An aspartate followed by two tyrosines marks one side of the binding site on this target, an SH3 domain-containing protein from Streptomyces. On the other side lies an N-terminal helix that begins largely hydrophobic and ends in a run of arginines. All structures and outcomes here come from a structure prediction model, and none has been measured at the bench.

Target sequence: MLSSVKRALTRRRRAATVAVTALLVTGAGLTFAPSASADAFRCPSGFGSDSQSMCAYVDITSGTLTVRSGPGTNYGSVGSLSDGTLVEVDCWDYGTSVNGYNIWTNLYSAGGNRWVSDYYLTTGRVQNFIRQC

Starting minibinder, 94 residues: QFLSALSSLSRSEMEELVRYFEEQGASATEMAGTLIDVALERGESPAEVRAAFKETFPALVIDDGGTLLERDFESGAPAPISAARFARILARAV

This is the structural model for those sequences.
Amino acid sequence: MLSSVKRALTRRRRAATVAVTALLVTGAGLTFAPSASADAFRCPSGFGSDSQSMCAYVDITSGTLTVRSGPGTNYGSVGSLSDGTLVEVDCWDYGTSVNGYNIWTNLYSAGGNRWVSDYYLTTGRVQNFIRQC
Amino acid sequence: QFLSALSSLSRSEMEELVRYFEEQGASATEMAGTLIDVALERGESPAEVRAAFKETFPALVIDDGGTLLERDFESGAPAPISAARFARILARAV
């Protein structure tokens, strides 16, 4: 599998290089890819509710992430979050499917009524990091 | 049905694949295109590959220019997906 992927990427890049050989442009298509293994992590000092608190970032391509009163799109909005917002994650549960993914994460709050689809967090396999609610 | 390039991978193999793409600085479009190329090389038809891609990545679409886009869940508006975000979606696919 990996060897096939390596050959295919090399082939794609060779085809692109031949097409632009006369320009010798470096940096075309340059991207910076943060590690995909960025999972839930211990909250920064002073941010979380206690020293064991777990954090993650909001991870959306555009717009805002709807925060809901329960684990599903059938629950009403209680707010929204921007991409890159740091959040404290408390527990996870099953809920309605979002793009084939049915895990929802409770964002820590006094009322316990702030939920987002985990599809839009950098939690990774959230079950490895926080308890089920 | 999942994309054939992904269907036989263990979790550790998927993590190695994602790490390889990160090391190469691959864009989301390059990652998706590479996986599609592997599926076609294995003998899947273009129609089979399109169907498998849609099933694997319901929110993602490739535009006429070949760019990988993600539709916003609320509005449906498409925007270019970042390499980091596509890598996270890919890592969850196993």
């Amino acid at each position: 599998m990996l060897s096939s992927v390596k050959r295919a990427l090399t082939r794609r890049r060779r085809a692109a290089t031949v097409a632009v050989t006369a320009l010798l442009v470096t940096g075309a298509g340059l991207t910076f890819a943060p590690s995909a293994s960025a999972d839930a992590f211990r909250c920064p000092s002073g941010f979380g509710s206690d020293s064991q608190s777990m954090c993650a970032y909001v991870d959306i391509t555009s717009g805002t992430l709807t925060v809901r009163s329960g684990p599903g799109t059938n629950y009403g909005s209680v707010g929204s979050l921007s991409d890159g917002t740091l959040v404290e994650v408390d527990c996870w549960d099953y809920g309605t499917s979002v793009n084939g993914y049915n895990i929802w994460t409770n964002l820590y709050s006094a009322g316990g009524n702030r939920w987002v689809s985990d599809y839009y967090l950098t939690t990774g396999r959230v079950q490895n990091f926080i308890r089920q609610c | 049905q999942f994309l054939s390039a992904l269907s036989s991978l263990s979790r550790s193999e998927m993590e190695e694949l994602v790490r390889y793409f990160e090391e190469q600085g691959a864009s989301a479009t390059e990652m998706a295109g590479t996986l599609i190329d592997v599926a076609l090389e294995r003998g899947e038809s273009p129609a089979e590959v399109r169907a498998a891609f849609k099933e694997t990545f319901p929110a993602l679409v490739i535009d006429d220019g070949g760019t990988l886009l993600e539709r916003d869940f609320e509005s449906g508006a498409p925007a270019p997906i970042s390499a980091a975000r596509f890598a996270r979606i890919l890592a969850r696919a196993v």

Binder helices 2 and 3 hold the target's N-terminal helix, while helix 5 meets target Asp59 and the Asp118, Tyr119, Tyr120 stretch. All substitutions are in the binder. Each mutant is made from and compared with the parent, the best design so far.

Q24V+E30Y+A79L changes Gln24 in helix 2 and Glu30 in helix 3, which both touch target Leu9 and Arg13, and Ala79 in strand 3, which grazes target Thr61 and Ser62. The modelled interface deteriorates sharply, and the binder cannot be placed reliably. Losing Glu30's salt bridge to target Arg13 is a plausible cause, though the three substitutions are not separated.

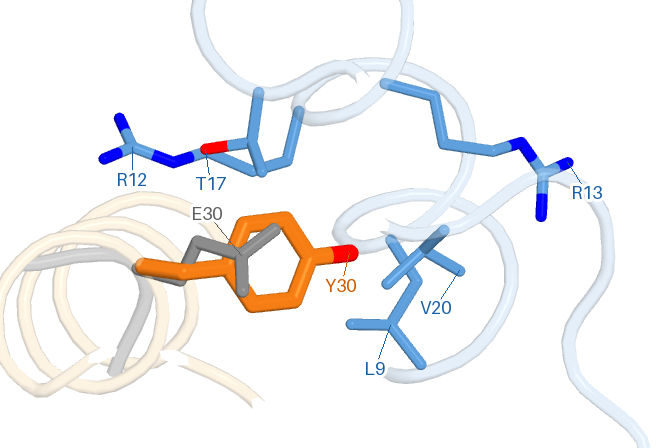
E30Y, with the old side chain in gray, the new one in orange, and target Leu9, Arg12 and Arg13 in blue. These views use one predicted model apiece and draw its polar contacts as dashes; the text counts only contacts that most of the models share.

E22Y+R92E replaces Glu22 in helix 2, hydrogen-bonded to the backbone of target Ala36, and Arg92 in helix 5, which pairs with target Asp118 and bonds to the backbone around it. The calculation strongly disfavors this mutant and finds no dependable pose. A glutamate at 92 would probably repel the aspartate, and it cannot donate hydrogen bonds to backbone carbonyls.

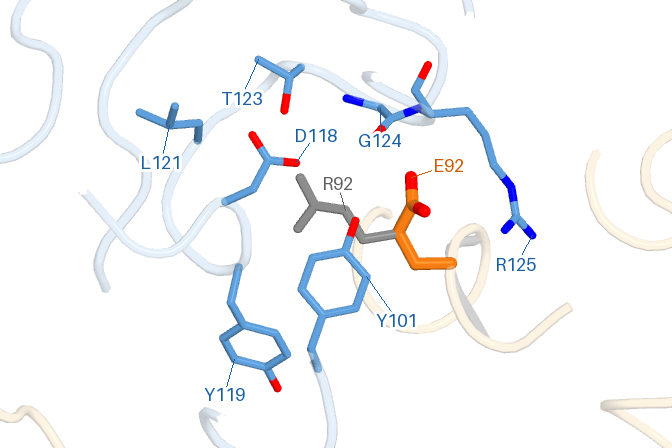
R92E overlaid on the parent's pose, with target Tyr101, Asp118 and Tyr119.

In G25L+T34N, loop residue Gly25 starts at the edge of target Arg13, and Thr34 in helix 3 starts against target Val5, Ala8 and Leu9. The predicted effect is strongly negative. The binder shifts, leaving Leu25 without a steady partner and Asn34 just brushing target Thr17. An amide likely suits that hydrophobic helix face less well than threonine, with its methyl group.

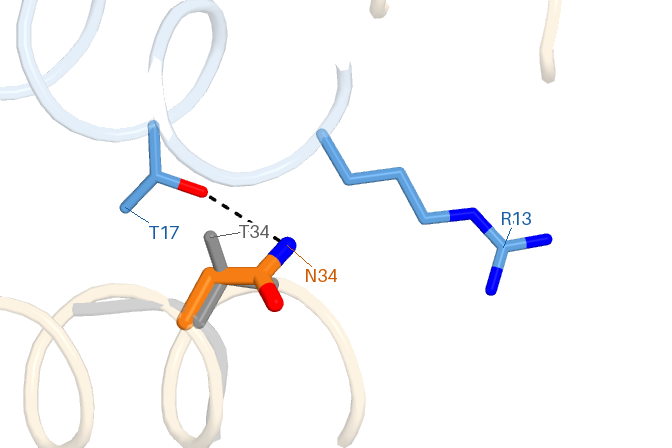
T34N, with the parent overlaid on the mutant's pose, beside target Arg13 and Thr17.

D72L+A84I+A87M alters three peripheral residues: Asp72 in strand 2, near target Ser62 and Gly63, and Ala84 and Ala87 in helix 5, near target Pro34 and Ala36. The mutant comes out far behind in the prediction, its placement uncertain. The faint original contacts do not explain so large a loss.

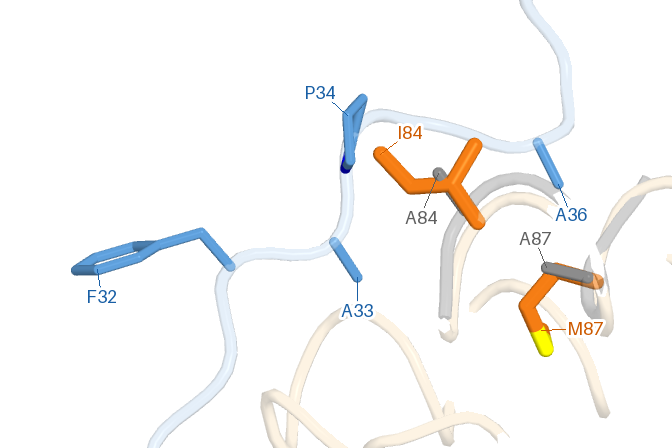
A84I+A87M overlaid on the parent's pose, with target Phe32, Pro34 and Ala36.

S8E+F21Y+A84I combines the same Ala84 substitution with changes to Ser8 in helix 1, which skims target Met1, and Phe21 in helix 2, which rests on target Val5 and Leu9. The result is about level by the score, so the starting design remains the parent. Glu8 has no stable contact, Tyr21 keeps only target Val5, and Ile84 reaches target Ser35 and Ala36. Gains and losses may cancel, and Ile84 alone seems unlikely to account for the previous result.

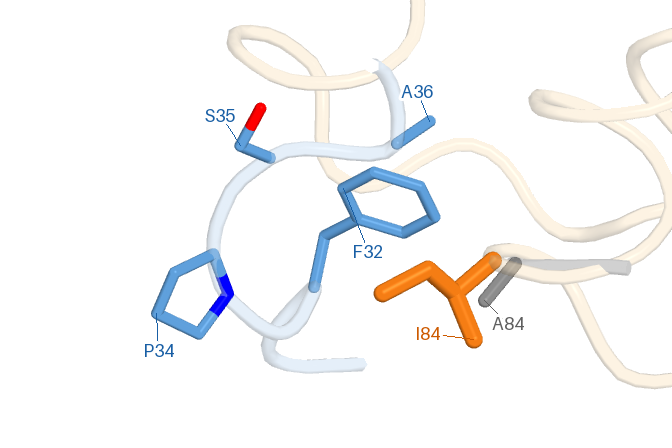
A84I beside target Phe32, Pro34, Ser35 and Ala36.

E22R+G25N acts at the end of helix 2, where Glu22 bonds to target Ala36 and Gly25 lightly meets target Arg13. The modelled interface improves, and this mutant becomes the parent. Arg22 finds no lasting partner, Asn25 remains marginal, and binder Leu17 takes over from Tyr20 against target Leu2. These contacts offer no clear reason for the gain.

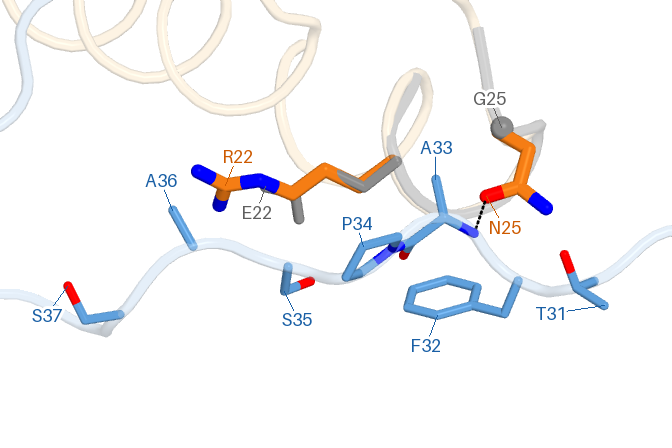
E22R+G25N alongside the target loop from Thr31 to Ser37.

Q24Y+F73Y+R88K spans the site. Gln24 hydrogen-bonds to target Arg13, loop residue Phe73 lies on target Thr73 and Val98, and Arg88 in helix 5 pairs with target Asp59. The mutant is far inferior by the score. In a shifted pose, Tyr24 keeps only a backbone bond, Tyr73 adds target Tyr120, and Lys88 moves to target Asp118. The new contacts apparently fail to offset the lost salt bridges of Arg88 and of binder Glu74.

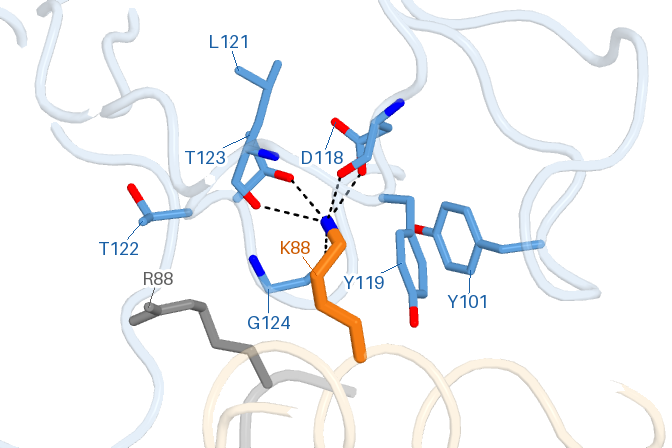
R88K among target Tyr101, Asp118, Tyr119 and Thr122.

L17A+R42L+R92A shortens Leu17 in helix 2, on target Leu2 and Val5, Arg42 in helix 3, on target Met1, and Arg92, at target Asp118. A large negative effect is predicted, with no trustworthy pose. Alanine can supply neither the charge nor the side-chain hydrogen bonds of Arg92, although reduced packing on the target helix may also matter.

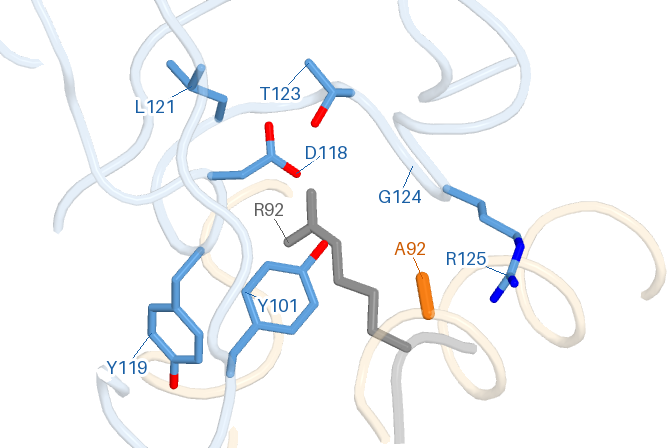
R92A with target Tyr101, Asp118, Tyr119 and Leu121.

F21E+R42S+E70L replaces Phe21, on target Val5 and Leu9, Arg42, on target Met1, and Glu70 in strand 2, hydrogen-bonded to target Thr61. It is heavily disfavored by the calculation, which settles on no clear arrangement. Burying a carboxylate against hydrophobic residues is probably costly, and the leucine side chain cannot bond to the threonine.

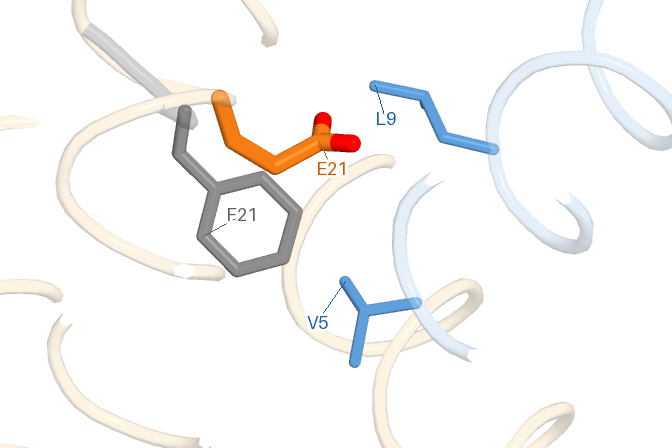
F21E overlaid on the parent's pose, facing target Val5 and Leu9.

E30Q+E74Y+A91V changes Glu30, paired with target Arg13, loop residue Glu74, bonded to target Thr66 and Arg68, and Ala91 in helix 5, which has a backbone hydrogen bond with target Arg125. The modelled interface deteriorates severely, and its new contacts cannot be read with confidence. Removing two salt bridges at once is a likely explanation.

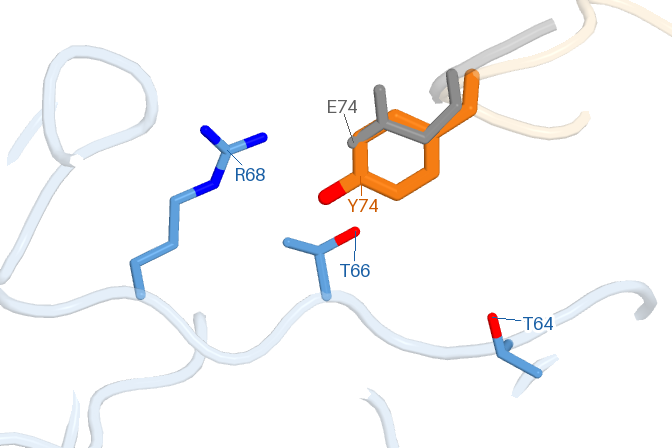
E74Y next to target Thr64, Thr66 and Arg68.

N25G+F73Q+I89R involves Asn25, near target Arg13, Phe73, on target Thr73 and Val98, and Ile89 in helix 5, on target Tyr119. The prediction puts it far behind the parent. Gly25 stays marginal and Gln73 retains only target Val98. Arg89 pairs with target Asp59, while binder Arg85 loses its bonds to the backbone of target Asp59 and Tyr119, suggesting that the two arginines compete.

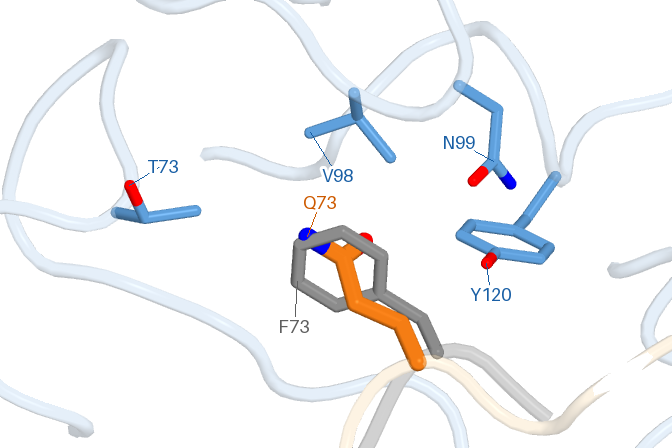
F73Q with target Thr73, Val98, Asn99 and Tyr120.

T34V+F73P exchanges Thr34, on target Val5, Ala8 and Leu9, and Phe73, on target Thr73 and Val98. This mutant is inferior by the score. Val34 keeps the same partners and Pro73 moves to target Tyr120, but binder Phe21 loses target Leu9 and Gln24 loses a hydrogen bond to target Arg13. A looser fit on the target helix may be responsible.

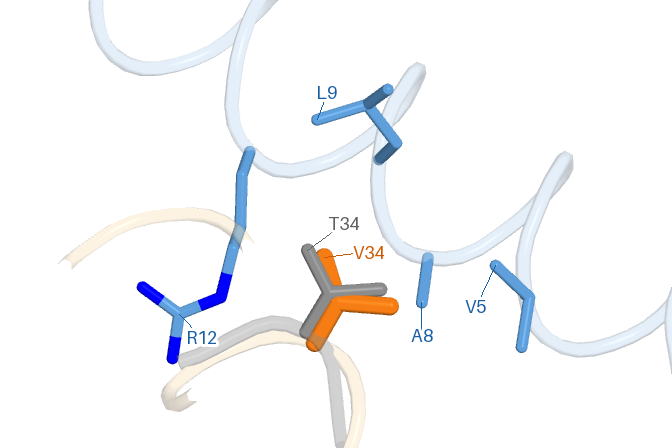
T34V against target Val5, Ala8, Leu9 and Arg12.

R22E+A59N+R92K changes the unengaged Arg22, loop residue Ala59, which touches target Asn99, and Arg92, at target Asp118. The calculation favors it, and it is carried forward as the parent. Glu22 meets target Ala36, Asn59 adds a hydrogen bond to target Tyr119, and Lys92 preserves the salt bridge and most of the backbone bonds. An extra polar contact with the positive charge retained could explain the gain, though no substitution is isolated.

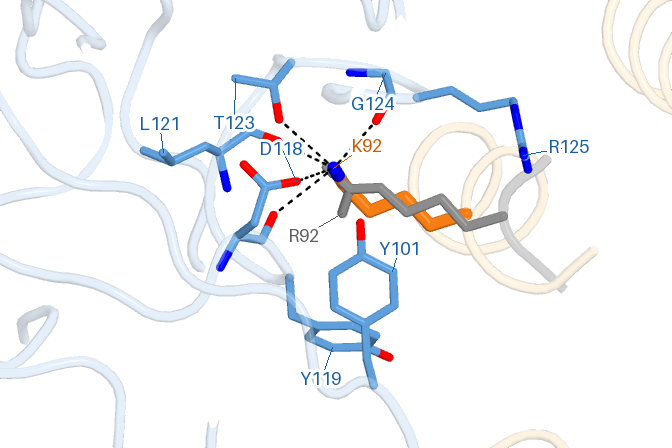
R92K among target Tyr101, Asp118, Leu121, Thr123 and Gly124.

D72E+I81F enlarges Asp72, at the fringe of target Ser62 and Gly63, and loop residue Ile81, which grazes target Thr61. The predicted effect is large and negative, and no reliable complex emerges. Crowding or a disturbed binder fold is possible, but the contacts leave the cause open.

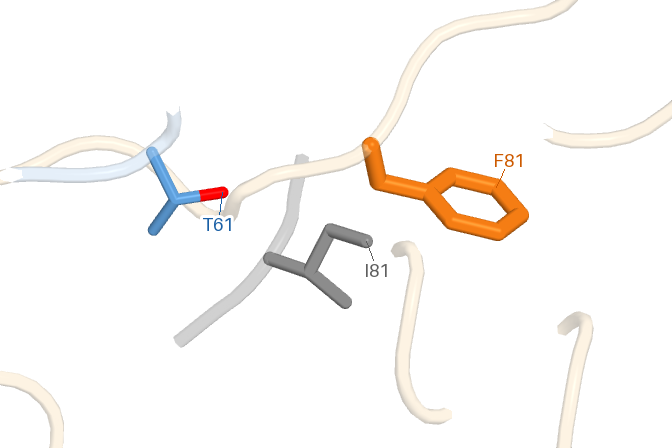
I81F overlaid on the parent's pose, near target Thr61.

E16Y+E74Y puts tyrosines in place of Glu16 in helix 2, on target Leu2, and Glu74, bonded to target Thr66 and Arg68. By the score, the mutant is greatly inferior. The binder moves, Tyr16 adds target Val5, and Tyr74 keeps the hydrogen bond but not the salt bridge. Both mutants carrying E74Y fare poorly, which suggests that this charge matters.

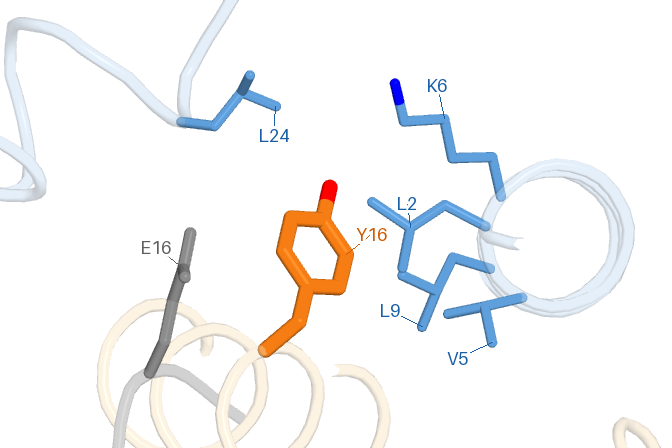
E16Y, with the parent overlaid on the mutant's pose, beside target Leu2, Val5 and Lys6.

E70H+F73Y alters Glu70, bonded to target Thr61, and adds a hydroxyl to Phe73, on target Thr73 and Val98. The calculation disfavors it by a wide margin and leaves the pose unresolved. Histidine may not reproduce the glutamate's hydrogen bond, but Tyr73 also appears in an earlier losing mutant, so either could be responsible.

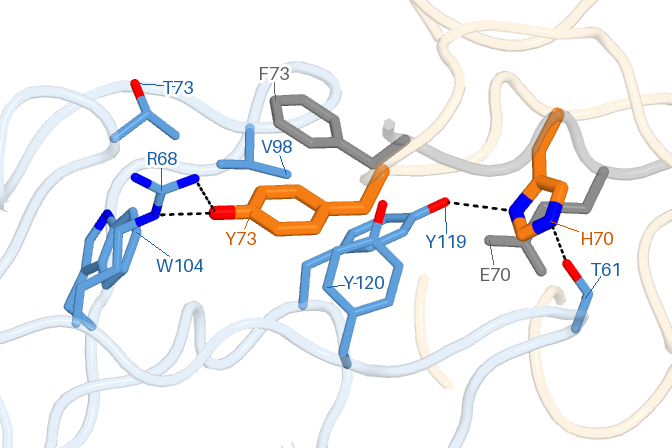
E70H+F73Y with target Thr61, Thr73, Val98 and Tyr120.

L9W+F73P+A91L replaces loop residue Leu9, on target Met1, Phe73, on target Thr73 and Val98, and Ala91, now only brushing target Arg125. It comes out ahead in the prediction and becomes the parent. Trp9 stays on target Met1, joined by binder Phe2, while Pro73 lies against target Ile60 and Tyr120. Leu91 skims target Ala38, and binder Ala87 gains target Phe32. Added hydrophobic packing may explain the result, and since F73P loses alongside T34V, proline cannot take the credit alone.

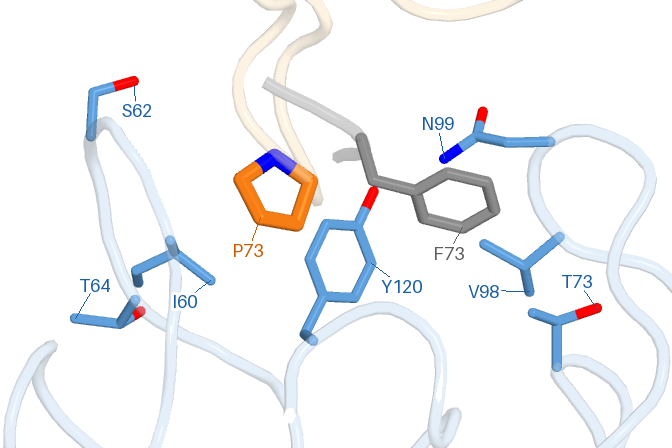
F73P among target Ile60, Thr73, Val98 and Tyr120.

This mutant is the best design overall, with a confidently predicted interface. It is far superior to the start by the score and differs from it by L9W+G25N+A59N+F73P+A91L+R92K.

Final sequence: QFLSALSSWSRSEMEELVRYFEEQNASATEMAGTLIDVALERGESPAEVRAAFKETFPNLVIDDGGTLLERDPESGAPAPISAARFARILLKAV

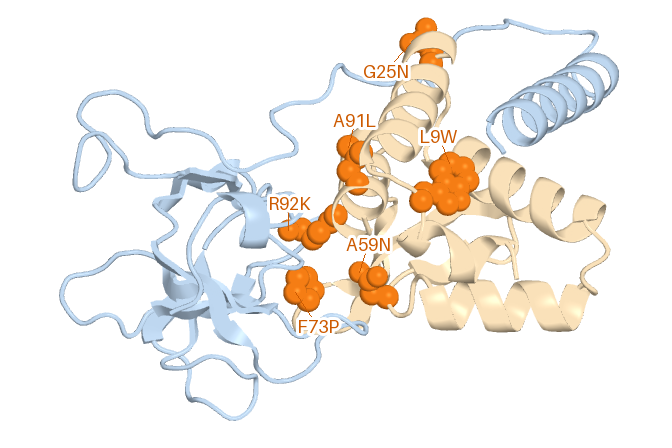
The final complex, with the target in pale blue, the binder in pale orange, and side chains that differ from the start as orange spheres.

The predictions favor a binder that covers the target's N-terminal helix with largely nonpolar side chains, here Trp9, Leu17, Tyr20, Phe21, Thr34 and Val38. Acids border that patch, with binder Glu30, Asp37 and Glu41 pairing with target Arg13, Arg12 and Arg11 respectively.

Across the rest of the site, they favor lysine or arginine at binder position 92, facing target Asp118 and the nearby backbone, with binder Arg85 and Arg88 on target Asp59. Hydrophobic Ile89 and hydrogen-bonding Asn59 of the binder meet target Tyr119, and binder Glu70 and Glu74 supply carboxylates for target Thr61 and Arg68.

Because every mutant combines substitutions, the features to avoid are inferences. The calculation disfavors designs that remove the positive charge at binder position 92, give up the acids at 30, 70 or 74, place a charge at 21 or an amide at 34, or add another arginine at 89.